User: The target is the Arm DNA-binding domain-containing protein from Pseudomonas.

Target sequence: MPKLTAKLIENLKDYGKYDDGDGLRLVIRKSGKAWVLRYQLAGKRKEIGLGPYPHYGLKEARSRADTHRALIREGIDPLTESPLVF

Starting nanobody, numbered sequentially along the chain: QVQLVESGGGSVQAGGSLRLSCAASGSSIGTYALAWFRQAPGKGREGVAVILLRPYYADAVKGRFTISQDNAKNTLYLQMNSLKPEDTAMYYCAAEPLSSVRSNRIKESDFDYWGQGTQVTVSS

Folding the sequences together gives this model.
């Protein structure tokens, strides 16, 4: 699927799931628009919410997805693991 | 490059509440990891709360403090409830681009961008 653009997203009205690539989706429901990242860890498919649109725009959602993917490559599951705060 | 300015500090009696704000400029905070640190007199600076992909808290503040961000206002917040004298410190907001994060272990040296701090004083 072609990647999303900020202009396309502004005009999306139909309920559904719209892929940006590599597991990142904009999901449109009656309640609003939200970003979701689908990923795989240890052979299991998982999904995490990355926040609402437009609070997080396309650039922000991509940045959050990239960080999540980087952590997954290191074997860290952000859903279940807490960072150490000093 | 992001610039950060804290506000909302002050003096309050134990059991009271304060809300700290950190106004950001120069970049959208939505592409940053965002944190609050604090430094009590004569002590090192310690982490209080961080938003990486979701909020995390130091054990000493869990259940009392809430970190949040408003990307439309480009502002980070720390709601501090049930304040104790041991919460007395200079509070700093800090930011690090999400693209630089390689671990969910978060420490002071990971953050390149800092505010000047705001003083919180909690009296008995």
């Amino acid at each position: 699927m072609p990647k999303l653009t900020a202009k396309l997203i502004e005009n999306l009205k139909d309920y559904g799931k719209y892929d940006d690539g590599d597991g990142l989706r904009l999901v449109i429901r009656k309640s609003g628009k939200a970003w979701v990242l689908r990923y795989q860890l240890a052979g299991k498919r998982k999904e995490i919410g990355l926040g609402p649109y437009p609070h997080y725009g396309l650039k922000e959602a991509r940045s959050r997805a990239d960080t999540h993917r980087a952590l997954i490559r290191e074997g860290i599951d952000p859903l279940t693991e807490s960072p150490l705060v000093f | 490059q992001v610039q950060l300015v804290e506000s909302g500090g002050g003096s309050v009696q134990a059991g009271g509440s304060l809300r700290l704000s950190c106004a950001a400029s120069g970049s959208s905070i939505g592409t940053y990891a965002l944190a609050w640190f604090r430094q009590a007199p004569g002590k090192g600076r310690e982490g209080v709360a961080v938003i990486l992909l979701r909020p995390y808290y130091a054990d000493a503040v869990k259940g009392r403090f809430t970190i949040s961000q408003d990307n439309a206002k480009n502002t980070l917040y720390l709601q501090m409830n049930s304040l104790k004298p041991e919460d007395t410190a200079m509070y700093y907001c800090a930011a690090e681009p999400l693209s630089s994060v390689r671990s969910n272990r978060i420490k002071e040296s990971d953050f390149d961008y800092w505010g000047q701090g705001t003083q919180v004083t909690v009296s008995s």

Reply: All structures and binding effects here are computational predictions, with no experimental measurements behind them.

User: Where does the binder mutation L53F stand relative to the starting design, our template?

Reply: It is predicted to fall behind. In the template, Leu53 in CDR2 packs against the target's Arg64, His68 and Pro78, and its backbone hydrogen-bonds to Arg64. The phenylalanine variant has no reliable pose, so whether the larger ring crowds this site is unclear.

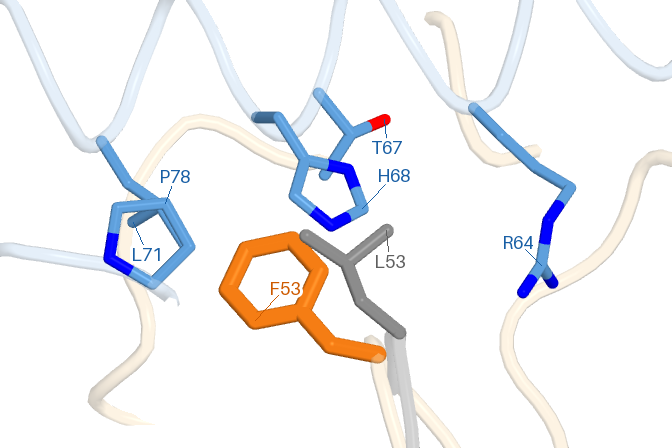
L53F beside target Arg64, His68 and Pro78, with the old side chain gray, the new one orange and target residues blue. Here and below, any dashes link polar atoms that lie close in one sampled model; a bond that most other predictions lack is treated as absent in the text.

User: How would L53F together with Y56W change the interaction?

Reply: The pair is expected to weaken it. The binder's Tyr56, also in CDR2, rests on the target's Ser82 and Pro83. Tryptophan offers a broader ring, but the placement is again too uncertain to show new contacts. The starting design remains the template.

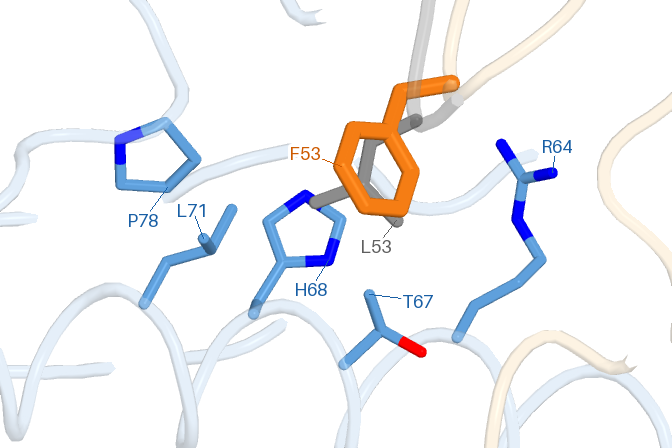
L53F with target Arg64, Thr67, His68, Leu71 and Pro78.

User: Does E96R with N104F retain, exceed or fall short of the template's binding?

Reply: It roughly retains it, as modelled. In CDR3, Asn104 touches the target's Ile76 and Pro83. Phe104 adds target Leu71, Pro78, Glu81 and Ser82, plus a backbone hydrogen bond to Leu84. Binder position 96 makes no lasting contact with either side chain. The extra contacts bring no clear gain, and neither mutation is kept.

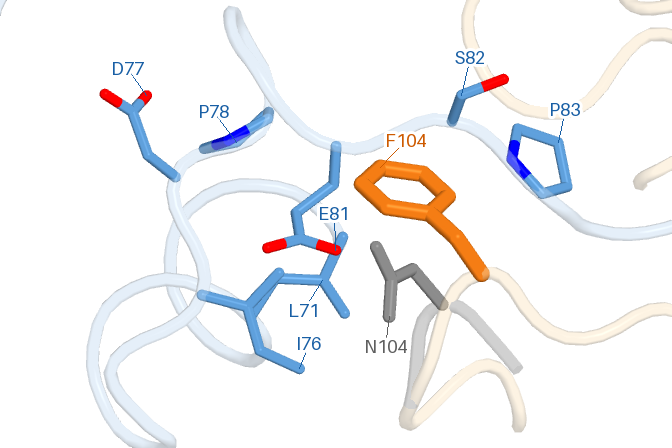
N104F among target Leu71, Ile76, Pro78 and Pro83.

User: Where does a variant with S28K, Y56F, L98F and S103R stand?

Reply: Behind the template, by prediction. It removes the binder's Ser28 hydroxyl, which hydrogen-bonds to target Glu60, and the Tyr56 hydroxyl. It also enlarges Leu98, which lies against target Ser63, Arg64 and Thr67, and Ser103, which only grazes target Leu71 and Ile76. No dependable pose emerges, and no single mutation can be blamed.

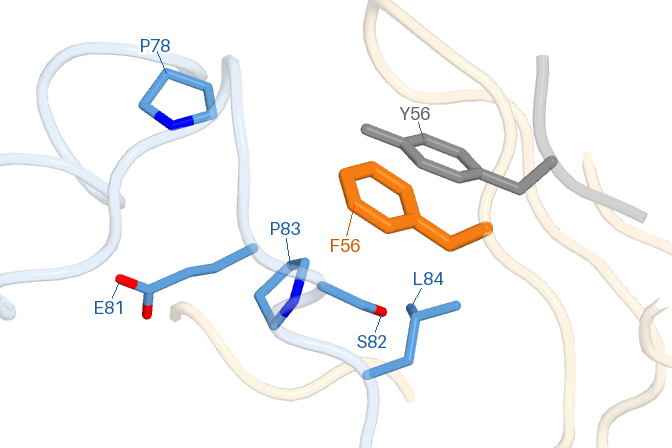
Y56F near target Ser82, Pro83 and Leu84.

User: How would S28A alone affect the interaction?

Reply: It would weaken it, according to the prediction. Alanine lacks the hydroxyl that Ser28, in CDR1, offers to the target's Glu60 carboxylate. The variant cannot be placed with confidence, but so small a change suggests that this hydrogen bond helps anchor the binder. Ser28 stays.

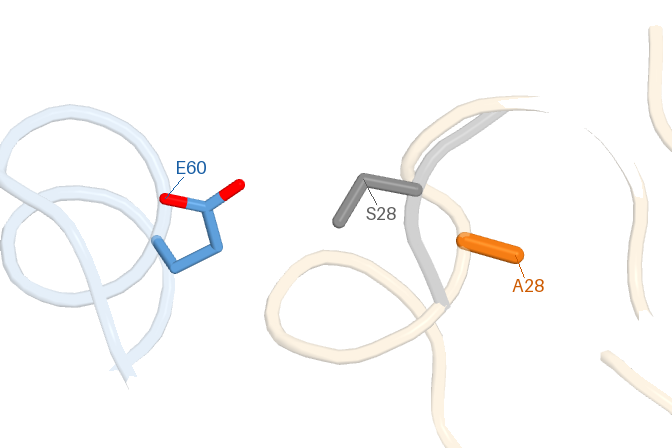
S28A laid onto the earlier design's pose, beside target Glu60.

User: Does combining V50Y, L53F, P55T and Y56W retain, exceed or fall short of the template's binding?

Reply: It is predicted to exceed it, and becomes the template. Where Val50 only brushed the target's Val85, Tyr50 packs against Pro83 and Val85. Phe53 lies on target Arg64, Thr67 and His68, giving up Pro78 and the backbone hydrogen bond. Thr55 grazes target Pro83, where proline had no steady contact, and Trp56 covers target Pro83, Leu84 and Val85.

L53F and Y56W did poorly as a pair, so they appear to depend on one or both of the other mutations.

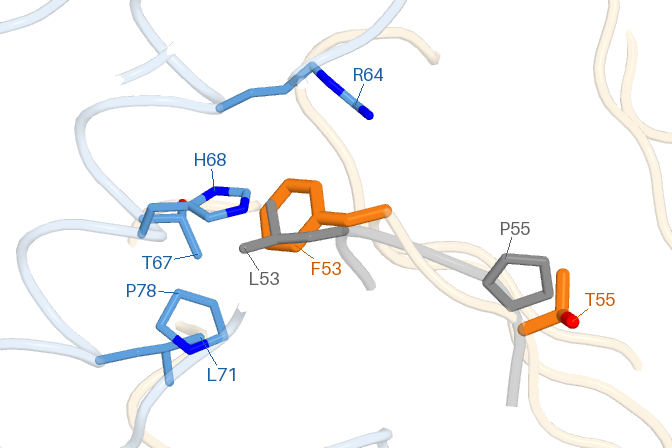
L53F and P55T, with target Arg64, Thr67, His68 and Pro78.

User: Where does F53Y with L98A, N104P and I106Q stand against this template?

Reply: Far behind in predicted binding, with no trustworthy pose. On the binder, Tyr53 adds a hydroxyl and Ala98 trims a side chain that packed on target Ser63 and Arg64. Pro104 lacks the backbone NH that could pair with target Leu84, while Gln106 puts a polar group where isoleucine met target Val85. Any of these could contribute.

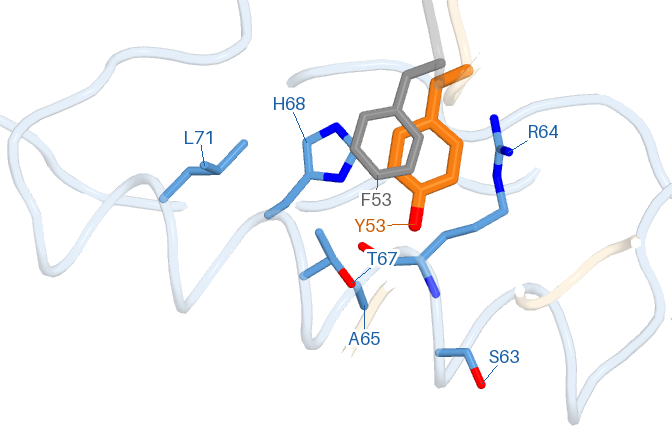
F53Y laid onto the earlier design's pose, near target Arg64, Thr67 and His68.

User: How would R105V change the interaction?

Reply: It is expected to weaken it. In CDR3, both arginine and valine pack against the target's Phe86, but the binder's Trp56 loses its contacts with target Pro83 and Leu84. The cost may therefore be indirect, and the template keeps Arg105.

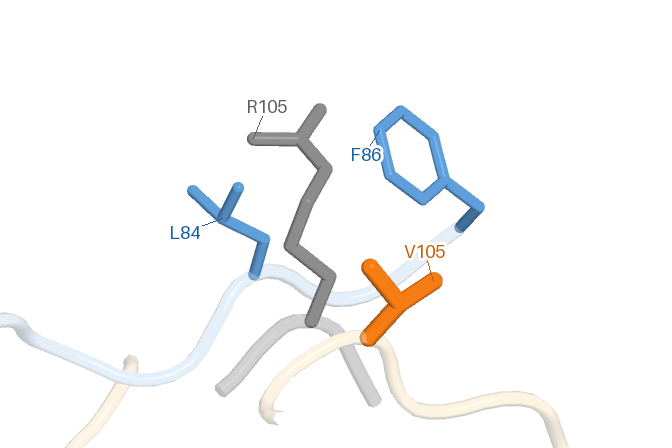
R105V beside target Leu84 and Phe86.

User: Does W56M retain, exceed or fall short of the template's binding?

Reply: It falls short in the prediction and is dropped. Trp56 spans target Pro83, Leu84 and Val85, whereas Met56 reaches only Ser82. The binder's Tyr50 also loses its packing, although Phe53 gains some. A flexible chain seems to cover this hydrophobic stretch less well than a flat ring.

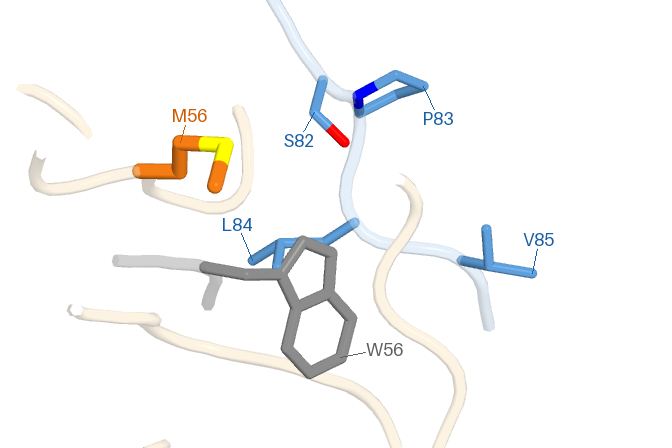
W56M along target Ser82, Pro83, Leu84 and Val85.

User: Where does N104F on its own stand?

Reply: It is predicted to be ahead, and joins the template. Asn104 touched the target's Ile76 and hydrogen-bonded to the Ser82 backbone. Phe104 gives up that bond but packs among target Leu71, Ile76, Pro78, Glu81, Ser82 and Pro83, keeping the backbone pairing with Leu84. The binder's Arg54 also trades a hydrogen bond with target Ser82 for bonds to the Pro78 and Glu81 backbones. The ring probably fills a largely nonpolar hollow that asparagine left open.

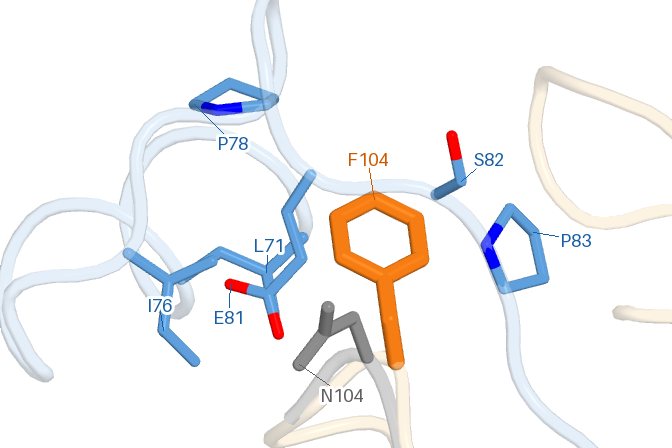
N104F surrounded by target Leu71, Ile76, Pro78, Glu81, Ser82 and Pro83.

User: How would E96R together with R105V change the interaction?

Reply: The pair is predicted to strengthen it, so both are carried forward. Arg96, like the glutamate, has no persistent target contact. Val105 packs on target Leu84, where arginine lay on Phe86. These contacts do not explain the gain. R105V alone hurt an earlier template, so the difference could lie in Arg96, in the newly present Phe104, or in the combination.

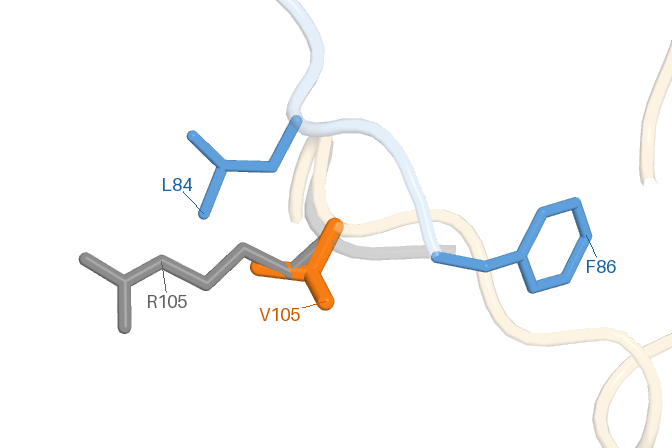
R105V with target Leu84 and Phe86.

User: Does Y50V with W56Y retain, exceed or fall short of the template's binding?

Reply: It exceeds it, as computed, and both starting residues return to the template. By this step Tyr50 has no steady contact, and Trp56 touches only the target's Val85. After the mutations, Val50 meets Val85 and Tyr56 spans target Pro83, Leu84 and Val85. The binder's Leu52 also reaches target Pro83, and its Arg54 gains Leu79 and Ser82. The smaller pair may fit better now that CDR3 has changed.

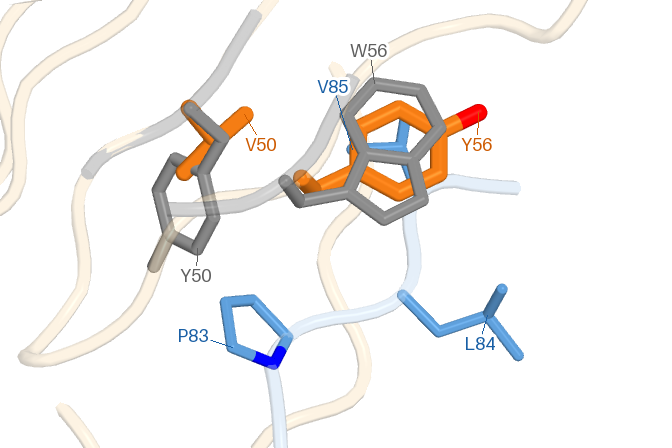
W56Y and Y50V against target Pro83, Leu84 and Val85.

User: Where does G30S with Y56Q stand?

Reply: Far behind the template in the prediction. The binder's Gln56 keeps target Pro83 and Val85 but loses Leu84. In CDR1, Ser30 only skims the target, as glycine did, yet its neighbors suffer: Ser28 loses its hydrogen bond to target Glu60, and Thr31 leaves Glu60 and Ser63. A few new contacts elsewhere do not compensate, and the two mutations' effects cannot be separated.

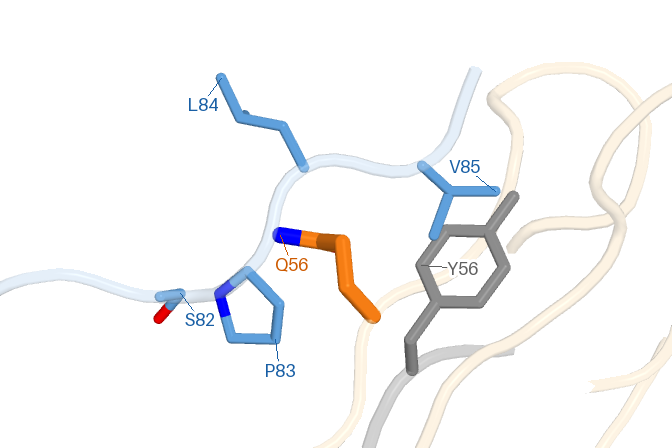
Y56Q beside target Pro83, Leu84 and Val85.

User: How would F104W change the interaction?

Reply: It is expected to weaken it greatly. Trp104 keeps most of phenylalanine's contacts and adds a hydrogen bond to the target's Glu81 backbone, but it loses Pro78. In CDR2, Leu52 loses target Pro83, and Arg54 loses its Leu79 bond and Ser82 packing. The larger ring may fit the hollow poorly and disturb the neighboring loop, so Phe104 stays.

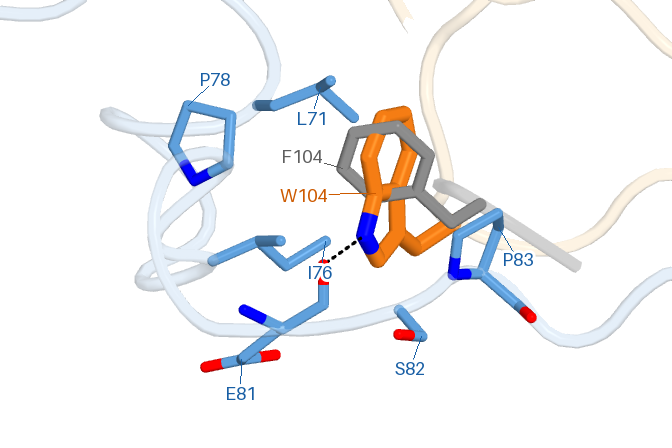
F104W among target Leu71, Ile76, Pro78, Glu81 and Pro83.

User: Does V50I retain, exceed or fall short of the template's binding?

Reply: It is predicted to fall far short. Val50 packs on the target's Val85, while Ile50 makes no consistent contact. The binder's Tyr56 shifts from target Leu84 toward Ser82, and its Val105 loses Phe86. One extra carbon seems to unsettle the nearby packing, though Tyr50 was tolerated in earlier templates, so size alone is not the explanation. Val50 stays.

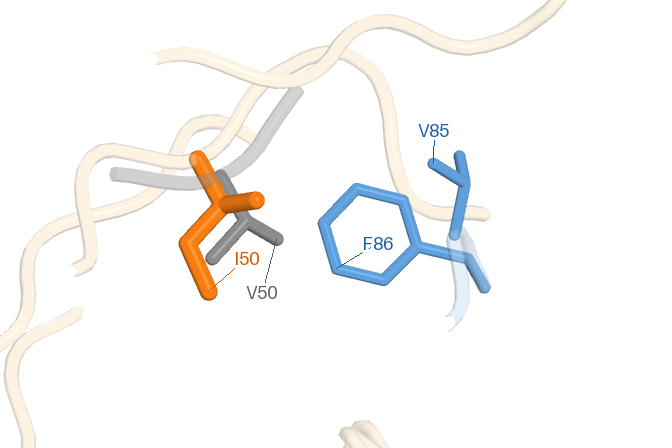
V50I near target Val85 and Phe86.

User: Where does a variant with S28T, F53S, Y56F and F104L stand?

Reply: Far behind, by prediction, and without a credible pose. On the binder, Thr28 adds a methyl beside the hydroxyl that bonds to target Glu60, Ser53 removes the ring lying on the target's helix, Phe56 loses a hydroxyl, and Leu104 offers less surface to the hollow. Lost packing is a plausible cause, but no mutation is isolated.

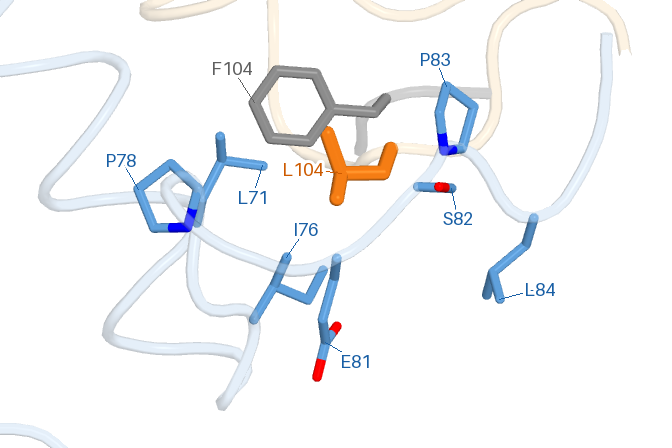
F104L with target Leu71, Ile76, Pro78 and Pro83.

User: Which design is best overall, and what does this target want from a binder?

Reply: The best is the template reached with Y50V and W56Y. It carries L53F, P55T, E96R, N104F and R105V, and is predicted to bind far better than the start, with a confidently modelled interface.

Final sequence: QVQLVESGGGSVQAGGSLRLSCAASGSSIGTYALAWFRQAPGKGREGVAVILFRTYYADAVKGRFTISQDNAKNTLYLQMNSLKPEDTAMYYCAARPLSSVRSFVIKESDFDYWGQGTQVTVSS

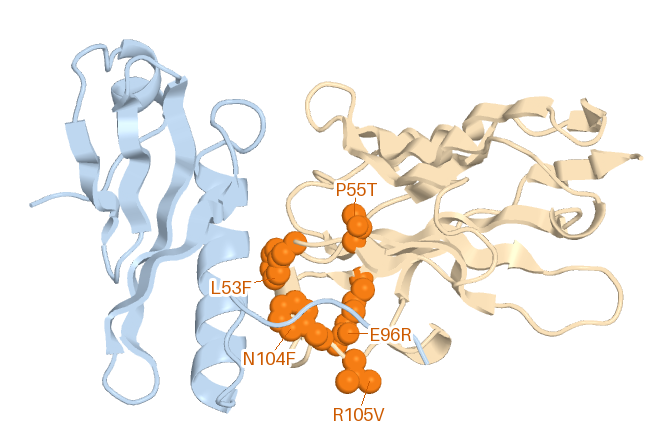
The whole final complex, with the target pale blue, the binder pale orange and side chains that differ from the start as orange spheres.

The predictions favor phenylalanine at binder position 104, in the hollow lined by target Leu71, Ile76, Pro78 and Pro83. Along the target's Pro83 to Phe86, they favor an aromatic residue at binder position 56, here tyrosine paired with Val50, and backbone hydrogen bonds from binder positions 104 and 106. The binder's Arg54 bonds to the backbone of the adjoining target loop.

On the target's helix, they favor a small hydroxyl at binder position 28 for Glu60, with nonpolar packing from Phe53 and Leu98 around Arg64. The binder's framework Asn71 holds target His55.

The substitutions to avoid in the binder are alanine at 28, isoleucine at 50, methionine at 56 and tryptophan at 104. Phe53 and Val105 each did poorly alone and appear only in combinations that did well, so they are best judged together with their neighbors.